A nanobody against a Sulfolobaceae zinc ribbon protein

The starting design was a 121-residue nanobody directed at a zinc ribbon domain-containing protein from Sulfolobaceae. All structures and binding effects described here were computed, and none was measured.

Target sequence: MRKMERQIEVGVKCKECGTINKRGRLFCYNCGSLIENEEVKDKILTTYLYNIVTNIDKMSEVLDAKKDYVLGDSLKADYYIEFKDHIELIFIIKSYNEFIRFIPASVNKNRIRYVLILAFKEKNVLEMANMRDDVDMYKLAIIHGEYKLIPLTNNNEK

Starting binder sequence: QVQLVESGGGLVQPGGSLRLSCAASGIDGIVLPMGWYRQAPGKQRELVARSNNFGRTKYADSVKGRFTISRDNDKSTVYLQMNSLKPEDTAVYYCNILQFNPDDFSITTSWGQGTQVTVSS

The two are predicted to dock like this:
Amino acid sequence: MRKMERQIEVGVKCKECGTINKRGRLFCYNCGSLIENEEVKDKILTTYLYNIVTNIDKMSEVLDAKKDYVLGDSLKADYYIEFKDHIELIFIIKSYNEFIRFIPASVNKNRIRYVLILAFKEKNVLEMANMRDDVDMYKLAIIHGEYKLIPLTNNNEK
Amino acid sequence: QVQLVESGGGLVQPGGSLRLSCAASGIDGIVLPMGWYRQAPGKQRELVARSNNFGRTKYADSVKGRFTISRDNDKSTVYLQMNSLKPEDTAVYYCNILQFNPDDFSITTSWGQGTQVTVSS
Repeated sequence: MRKMERQIEVGVKCKECGTINKRGRLFCYNCGSLIENEEVKDKILTTYLYNIVTNIDKMSEVLDAKKDYVLGDSLKADYYIEFKDHIELIFIIKSYNEFIRFIPASVNKNRIRYVLILAFKEKNVLEMANMRDDVDMYKLAIIHGEYKLIPLTNNNEK
Repeated sequence: QVQLVESGGGLVQPGGSLRLSCAASGIDGIVLPMGWYRQAPGKQRELVARSNNFGRTKYADSVKGRFTISRDNDKSTVYLQMNSLKPEDTAVYYCNILQFNPDDFSITTSWGQGTQVTVSS
């Protein structure tokens, strides 16, 4: 019976805190972390990439772009864009714990900009905004089913 | 795949005008910025003008007030109206488009073969 089957699969466990959430919730009601699925991540990336490539004042010539880029042995970017004058590495940050543990490379030889998309219910992240000149931060907001990326750093304000 | 056909270049006197056209075909993604770059002998290629899907434009400082970019999204065509031409505008002009495909997240850049503009004093 499909109704009973759906009630049996009533919840999705939050990977961060373990709380069972109703199916369909985007954020855990207990800790605010993203209840991850691939469609949500893809929609976040599509939103960011569309905004970047249409931003005529900031965009330079694109030389290369790839999804799921690996830096060295331990850091995986959700997207890589190489511009003529810099590289963007884009990270979808799914929880507050991921945010506070994020460590960009200490030496920035290739004009890398780290783009953090904070895809969790925010608590006190504004105090940590603008701590590094090579880090751009955005907050994910969903308004009437539309994904919006709200800049948290001053260098995004155009 | 994507092909860019440029036209409208030529030889012109200082103070004259030219209109460049670039028609794109074979587009399989969302066409985003379209624009014009130029390269003079011995120099690096530089942005001349760029336009996005929303009618926003950006111009090199050296051409502001003299050049106008426009686009016809229905025909996937971008134009460059060049007025008050100067000898320093002499260059090969290249059309450029950028595509984004949300199905595979690819971003691709396509270039035309170039059209010569010569402004002789």

Residues are numbered sequentially along each chain, without an antibody numbering scheme. The nanobody sat across a target helix, the loop following it and the neighbouring strands. In its third complementarity-determining region (CDR3), Phe100 lay on the helix, Phe105 reached both helix and strands, and Leu98 and Ile107 covered hydrophobic ground around target Val53 and Val62. CDR1 touched the helix and target Met59, while CDR2 offered hydrogen bonds to the backbone where helix turned into loop. Framework residues Arg45 and Trp111 met target Glu61. Each mutant was made from, and compared with, the best design so far, called the baseline.

The first mutant, F100L in CDR3, had a predicted affinity far lower than that of the baseline. Phe100 had rested against Thr46 and Leu49 of the target helix, and with leucine the nanobody could not be placed reliably. Leucine is hydrophobic too, so the size or flat face of the ring probably mattered.

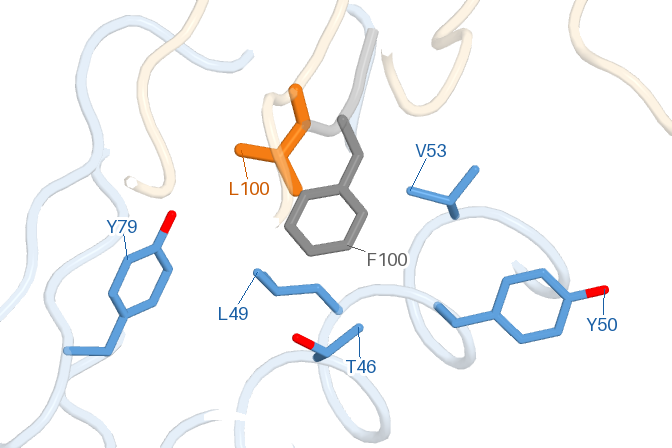
F100L beside target Thr46, Leu49 and Tyr50, with the old side chain in gray, the new one in orange and target residues in blue. Here and below, any dashes link polar atoms that lie close in one sampled model; the text counts only contacts that most of the models share.

The F100V mutation was predicted to hurt binding severely. Valine is shorter still and branches close to the backbone, so it presumably could not reach across target Thr46 and Leu49 as the ring had. Again no dependable arrangement emerged, and Phe100 stayed.

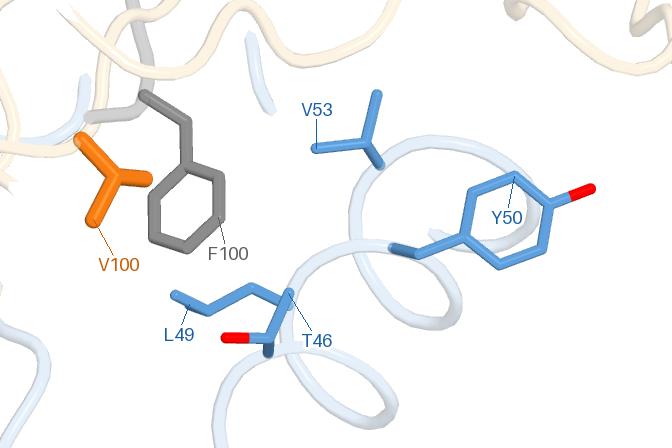
F100V with target Thr46, Leu49, Tyr50 and Val53.

The I107L mutant of the binder gained predicted affinity and became the baseline. In CDR3, Ile107 had contacted target Val53, Val62 and Ala65. Leucine kept Val62 and Ala65 but traded Val53, on the helix, for Ile81, on a strand. The two side chains are the same size and differ in where they branch, so the gain plausibly came from a closer match of shape.

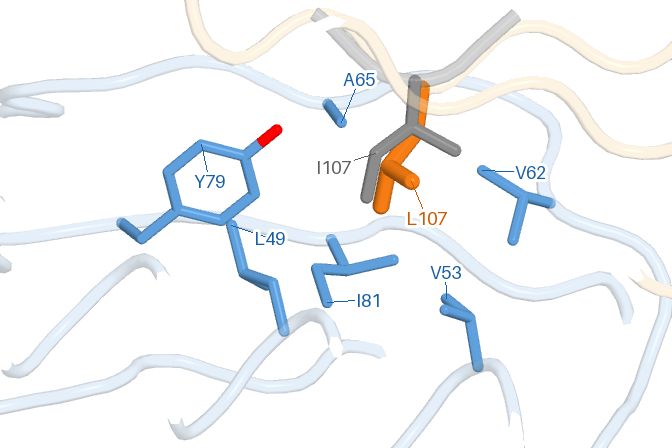
I107L among target Val53, Val62, Ala65 and Ile81.

Applied to this baseline, R50M was roughly binding-neutral in the prediction and was not kept. In CDR2, Arg50 had lain against target Ile56 and Met59 and hydrogen-bonded to their backbones. Methionine preserved the packing without those bonds, while binder Lys58 picked up a hydrogen bond to the Met59 backbone. A long nonpolar side chain, helped by a nearby donor, could apparently stand in for arginine.

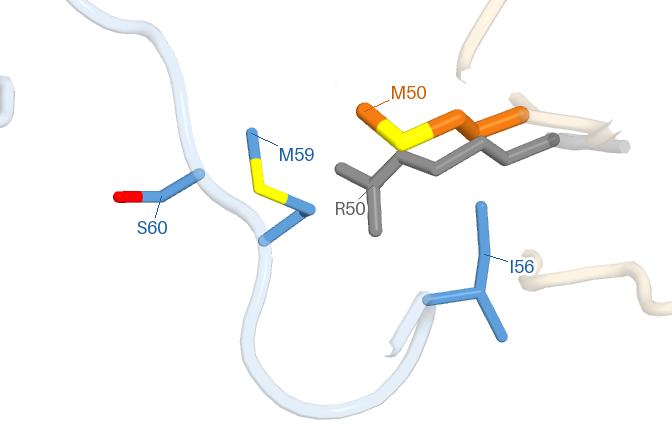
R50M next to target Ile56, Met59 and Ser60.

With R50E, predicted binding weakened, so arginine remained. Glutamate touched only target Ile56, giving up Met59 and the backbone hydrogen bonds. Elsewhere, binder Arg45 lost its salt bridge to target Glu61, although binder Phe105 gained contact with target Leu49. Since methionine had been tolerated without those hydrogen bonds, the likelier problems were reduced packing and a negative charge beside a target loop already carrying Asp57 and Glu61.

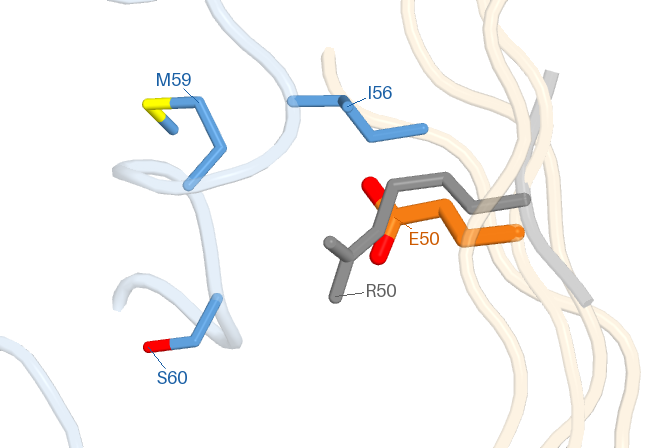
R50E next to target Ile56, Met59 and Ser60.

The K58Q mutant's computed affinity, compared with that of the baseline, was far lower, and it was discarded. Binder Lys58, in CDR2, had leaned on target Ile56, whereas the mutant had no trustworthy placement. That contact alone hardly explained so large a drop. Losing a positive charge near target Asp57 may have contributed.

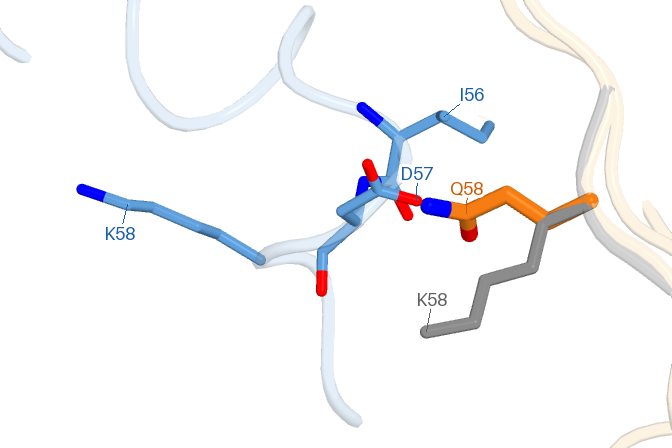
The K58Q mutant laid onto the earlier design's pose, with the target's Ile56, Asp57 and Lys58.

The N52V mutation seemed to do little to predicted binding and was left behind. Asn52 in CDR2 had hydrogen-bonded to the backbone of target Thr54. Valine, whose side chain cannot do so, settled against target Ile56, and binder Phe54 lost touch with Thr54. The new hydrophobic contact may have roughly repaid the losses.

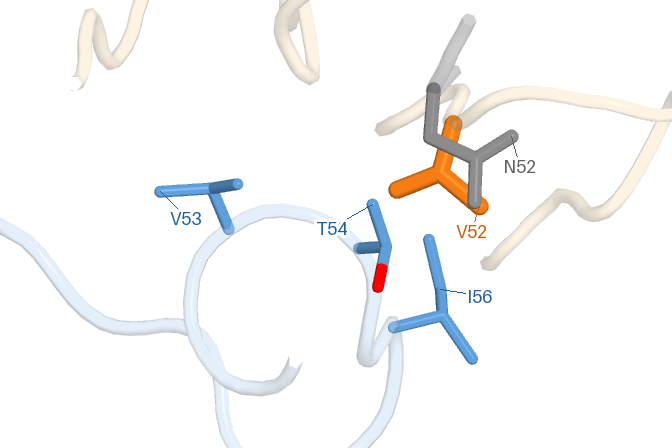
N52V near target Val53, Thr54 and Ile56.

The P33A mutant kept about the same predicted affinity, so the baseline stood. Pro33 in CDR1 had touched target Val53 and Met59. Alanine held only Met59, while the adjacent binder residue, Leu32, gained contact with target Tyr50. The proline ring therefore appeared dispensable, both as a packing surface and as a restraint on the backbone.

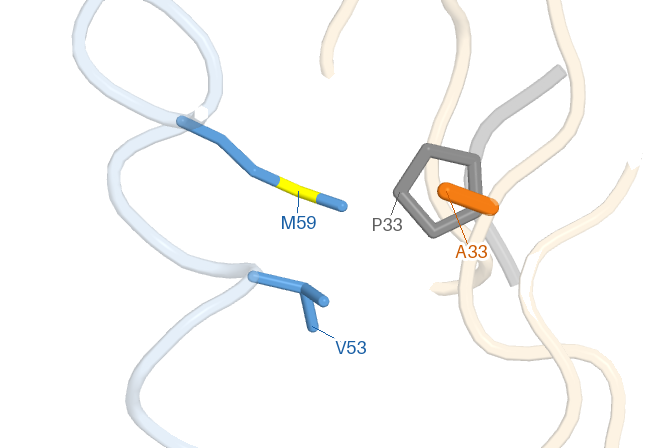
P33A with target Val53 and Met59.

Applied to the baseline, L32Y favored binding in the prediction and was carried forward alongside I107L. Leu32 in CDR1 had rested on target Val53, yet tyrosine made no persistent contact with the target. The contacts did not explain this gain, and an effect on the shape of CDR1 was only a possibility.

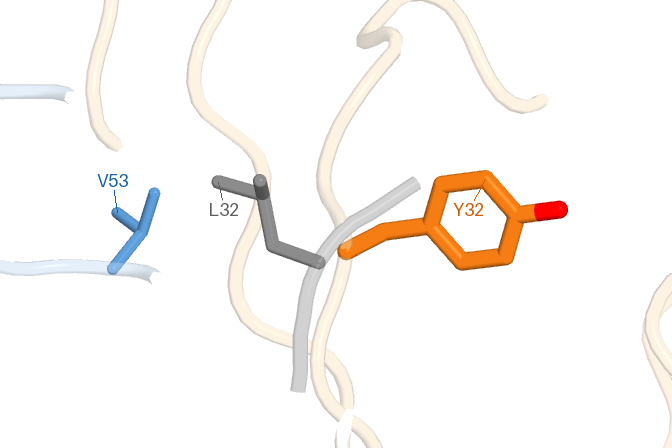
L32Y shown with target Val53.

With P33T, predicted binding improved greatly, and this mutant became the baseline. Proline had packed against target Val53 and Met59; threonine kept Met59 and formed a hydrogen bond to the Val53 backbone. Binder Asn52 and Lys58 both gained contact with target Ile56, while binder Arg50 lost its hydrogen bond to Met59. Alanine had removed the proline without benefit, which suggested that threonine added something of its own. Its hydroxyl can satisfy a backbone carbonyl left exposed near the end of a helix, while its methyl group suits hydrophobic neighbours.

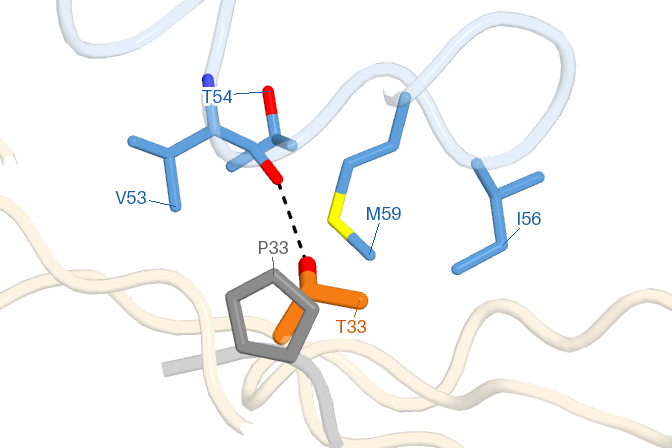
P33T among target Val53, Thr54, Ile56 and Met59.

The S106F mutant's predicted affinity fell far below that of the new baseline, and serine was retained. Ser106 in CDR3 had only grazed target Tyr79, and phenylalanine found no lasting partner, so the contacts offered little explanation. A bulky ring between binder Phe105 and Leu107 might have disturbed how those residues were presented.

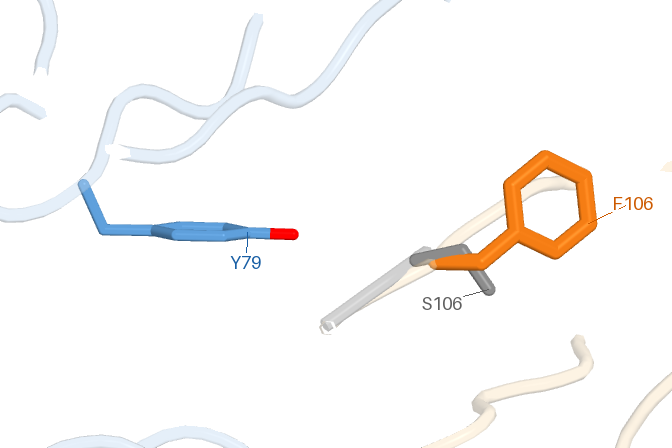
S106F shown with target Tyr79.

The K58R mutation made little difference to computed binding and was not adopted. In this baseline, binder Lys58 lay against target Ile56 and formed a salt bridge with target Asp57, and arginine did both as well. Set beside the glutamine result, this suggested that the position needed a long, positively charged side chain, and that either one would serve. Binder Asn52 lost its contact with Ile56 at no evident cost.

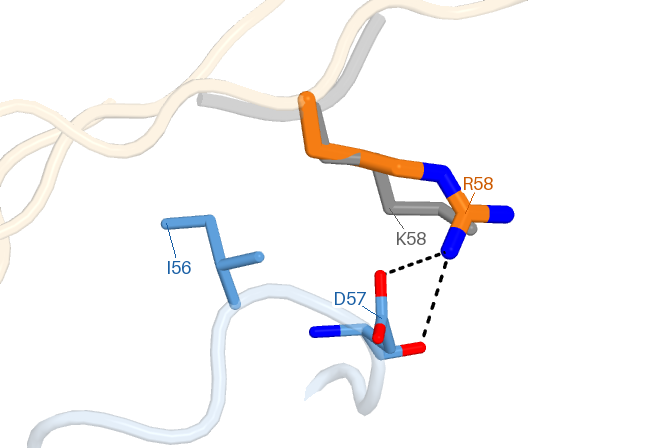
K58R beside target Ile56 and Asp57.

The F100V mutant, made again on the current baseline, lost much of its predicted affinity and was dropped. Phe100 by now covered target Thr46, Leu49 and Tyr50, and valine once more left the complex without a credible arrangement. The gains elsewhere had apparently not made the ring expendable.

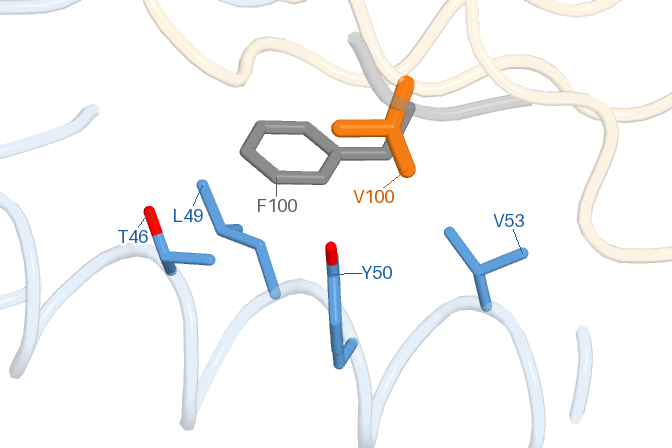
The F100V mutant laid onto the earlier design's pose, with target Thr46, Leu49, Tyr50 and Val53.

Applied to the same baseline, F100W strongly disfavored predicted binding, so Phe100 stayed. Tryptophan still reached target Thr46 and Leu49, but exchanged Tyr50 for Val53. With smaller aliphatic residues and a larger aromatic one all faring badly, this patch of helix seemed to call for the particular dimensions of phenylalanine. A side chain can keep touching a surface and still fit it poorly.

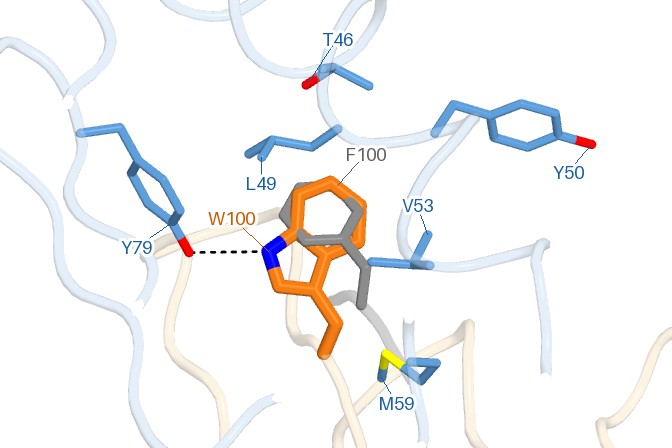
F100W with target Thr46, Leu49, Tyr50 and Val53.

With Q99I, modelled binding weakened, and the mutation was set aside. Gln99 in CDR3 had just brushed target Val53, and isoleucine held no stable contact. Further along the loop, binder Phe105 stopped packing against target Tyr79. The cost may thus have been indirect, with a side chain branched near the backbone shifting how CDR3 lay.

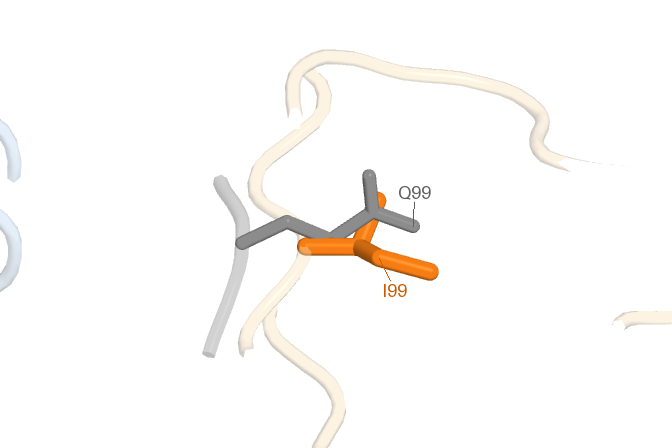
Q99I, with no target residue close enough to be drawn.

The L98R mutant's expected affinity, relative to the baseline, was far lower, and leucine was kept. Leu98 in CDR3 had nestled among target Val53, Met59 and Val62, and with arginine no convincing bound position was found. Burying a long, charged side chain among nonpolar groups is costly, which was the likely cause.

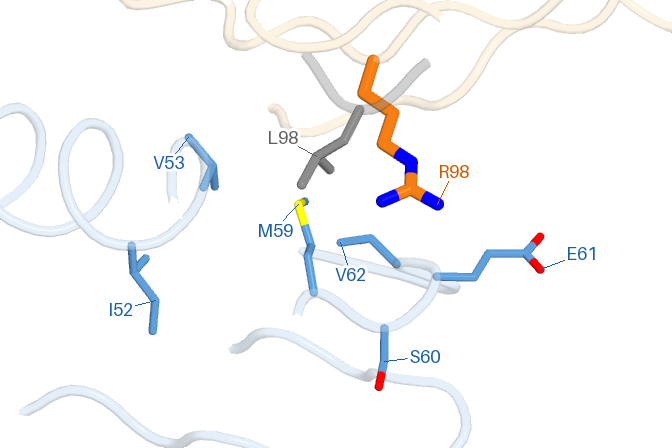
L98R among target Val53, Met59, Glu61 and Val62.

The I30P mutation seemed to leave predicted binding about where it was, and it was not taken up. Ile30 in CDR1 had made only glancing contact with target Tyr50, and proline did the same. Tolerance of so different a residue suggested a position on the margin of the interface.

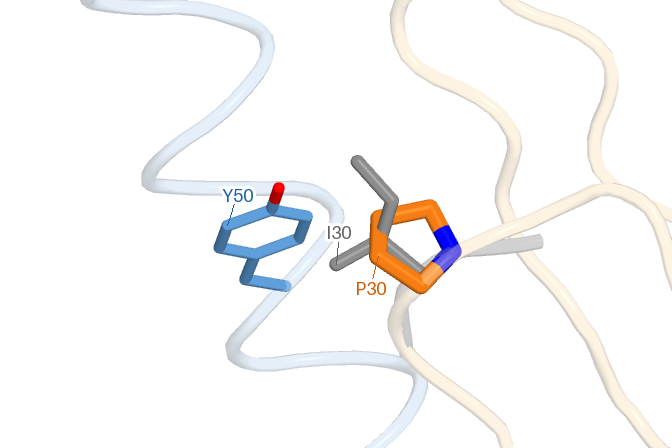
I30P near target Tyr50.

The I30F mutant roughly kept its predicted affinity, leaving the baseline unchanged. Phenylalanine packed against target Tyr50, which isoleucine had scarcely reached. The added contact brought no clear benefit, perhaps because it lay at the rim, where a ring would remain partly exposed to water.

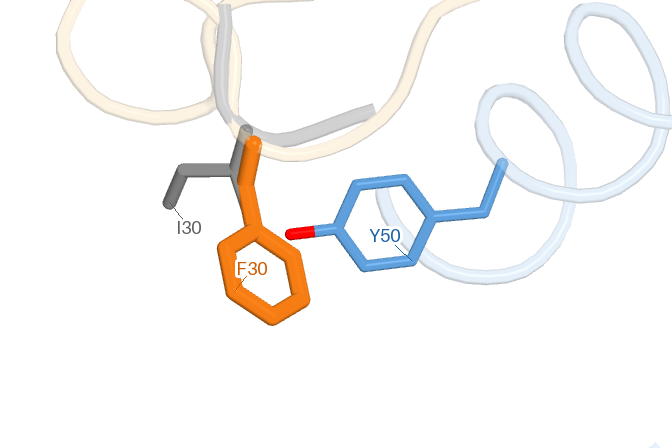
I30F near target Tyr50.

The best design overall carried L32Y, P33T and I107L. It was predicted to bind far better than the starting nanobody, and its interface was modelled with confidence.

Final binder sequence: QVQLVESGGGLVQPGGSLRLSCAASGIDGIVYTMGWYRQAPGKQRELVARSNNFGRTKYADSVKGRFTISRDNDKSTVYLQMNSLKPEDTAVYYCNILQFNPDDFSLTTSWGQGTQVTVSS

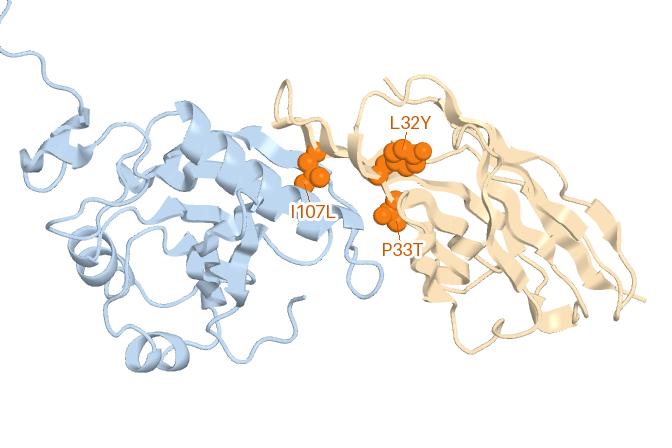
The whole final complex, with the target in pale blue, the binder in pale orange and the side chains changed by L32Y, P33T and I107L as orange spheres.

Against this target, the predictions favored a closely fitted hydrophobic CDR3. Binder Phe100 suited target Thr46, Leu49 and Tyr50 better than any replacement tried, binder Leu98 occupied the nonpolar patch of Val53, Met59 and Val62, and leucine was preferred to isoleucine at binder position 107, where it reached target Ile81. Binder Phe105, spanning helix and strands, and binder Thr109 and Trp111, around target Glu61 and Val62, also belonged to the interface, but were never varied.

Where the target helix gave way to the loop, the predictions favored side chains combining packing with polar interactions: threonine at binder position 33, bonded to the target Val53 backbone, and lysine or arginine at binder position 58, paired with target Asp57. Binder position 50 accepted arginine or methionine, and position 52 asparagine or valine. Tyrosine was favored at position 32 for reasons the contacts left open, while position 30 was indifferent to the changes tried.

In the binder, the predictions argued against resizing Phe100, putting arginine at position 98 or glutamate at 50, and removing the positive charge at 58. They also disfavored isoleucine at 99 and phenylalanine at 106, so even CDR3 positions that hardly met the target were not free to change.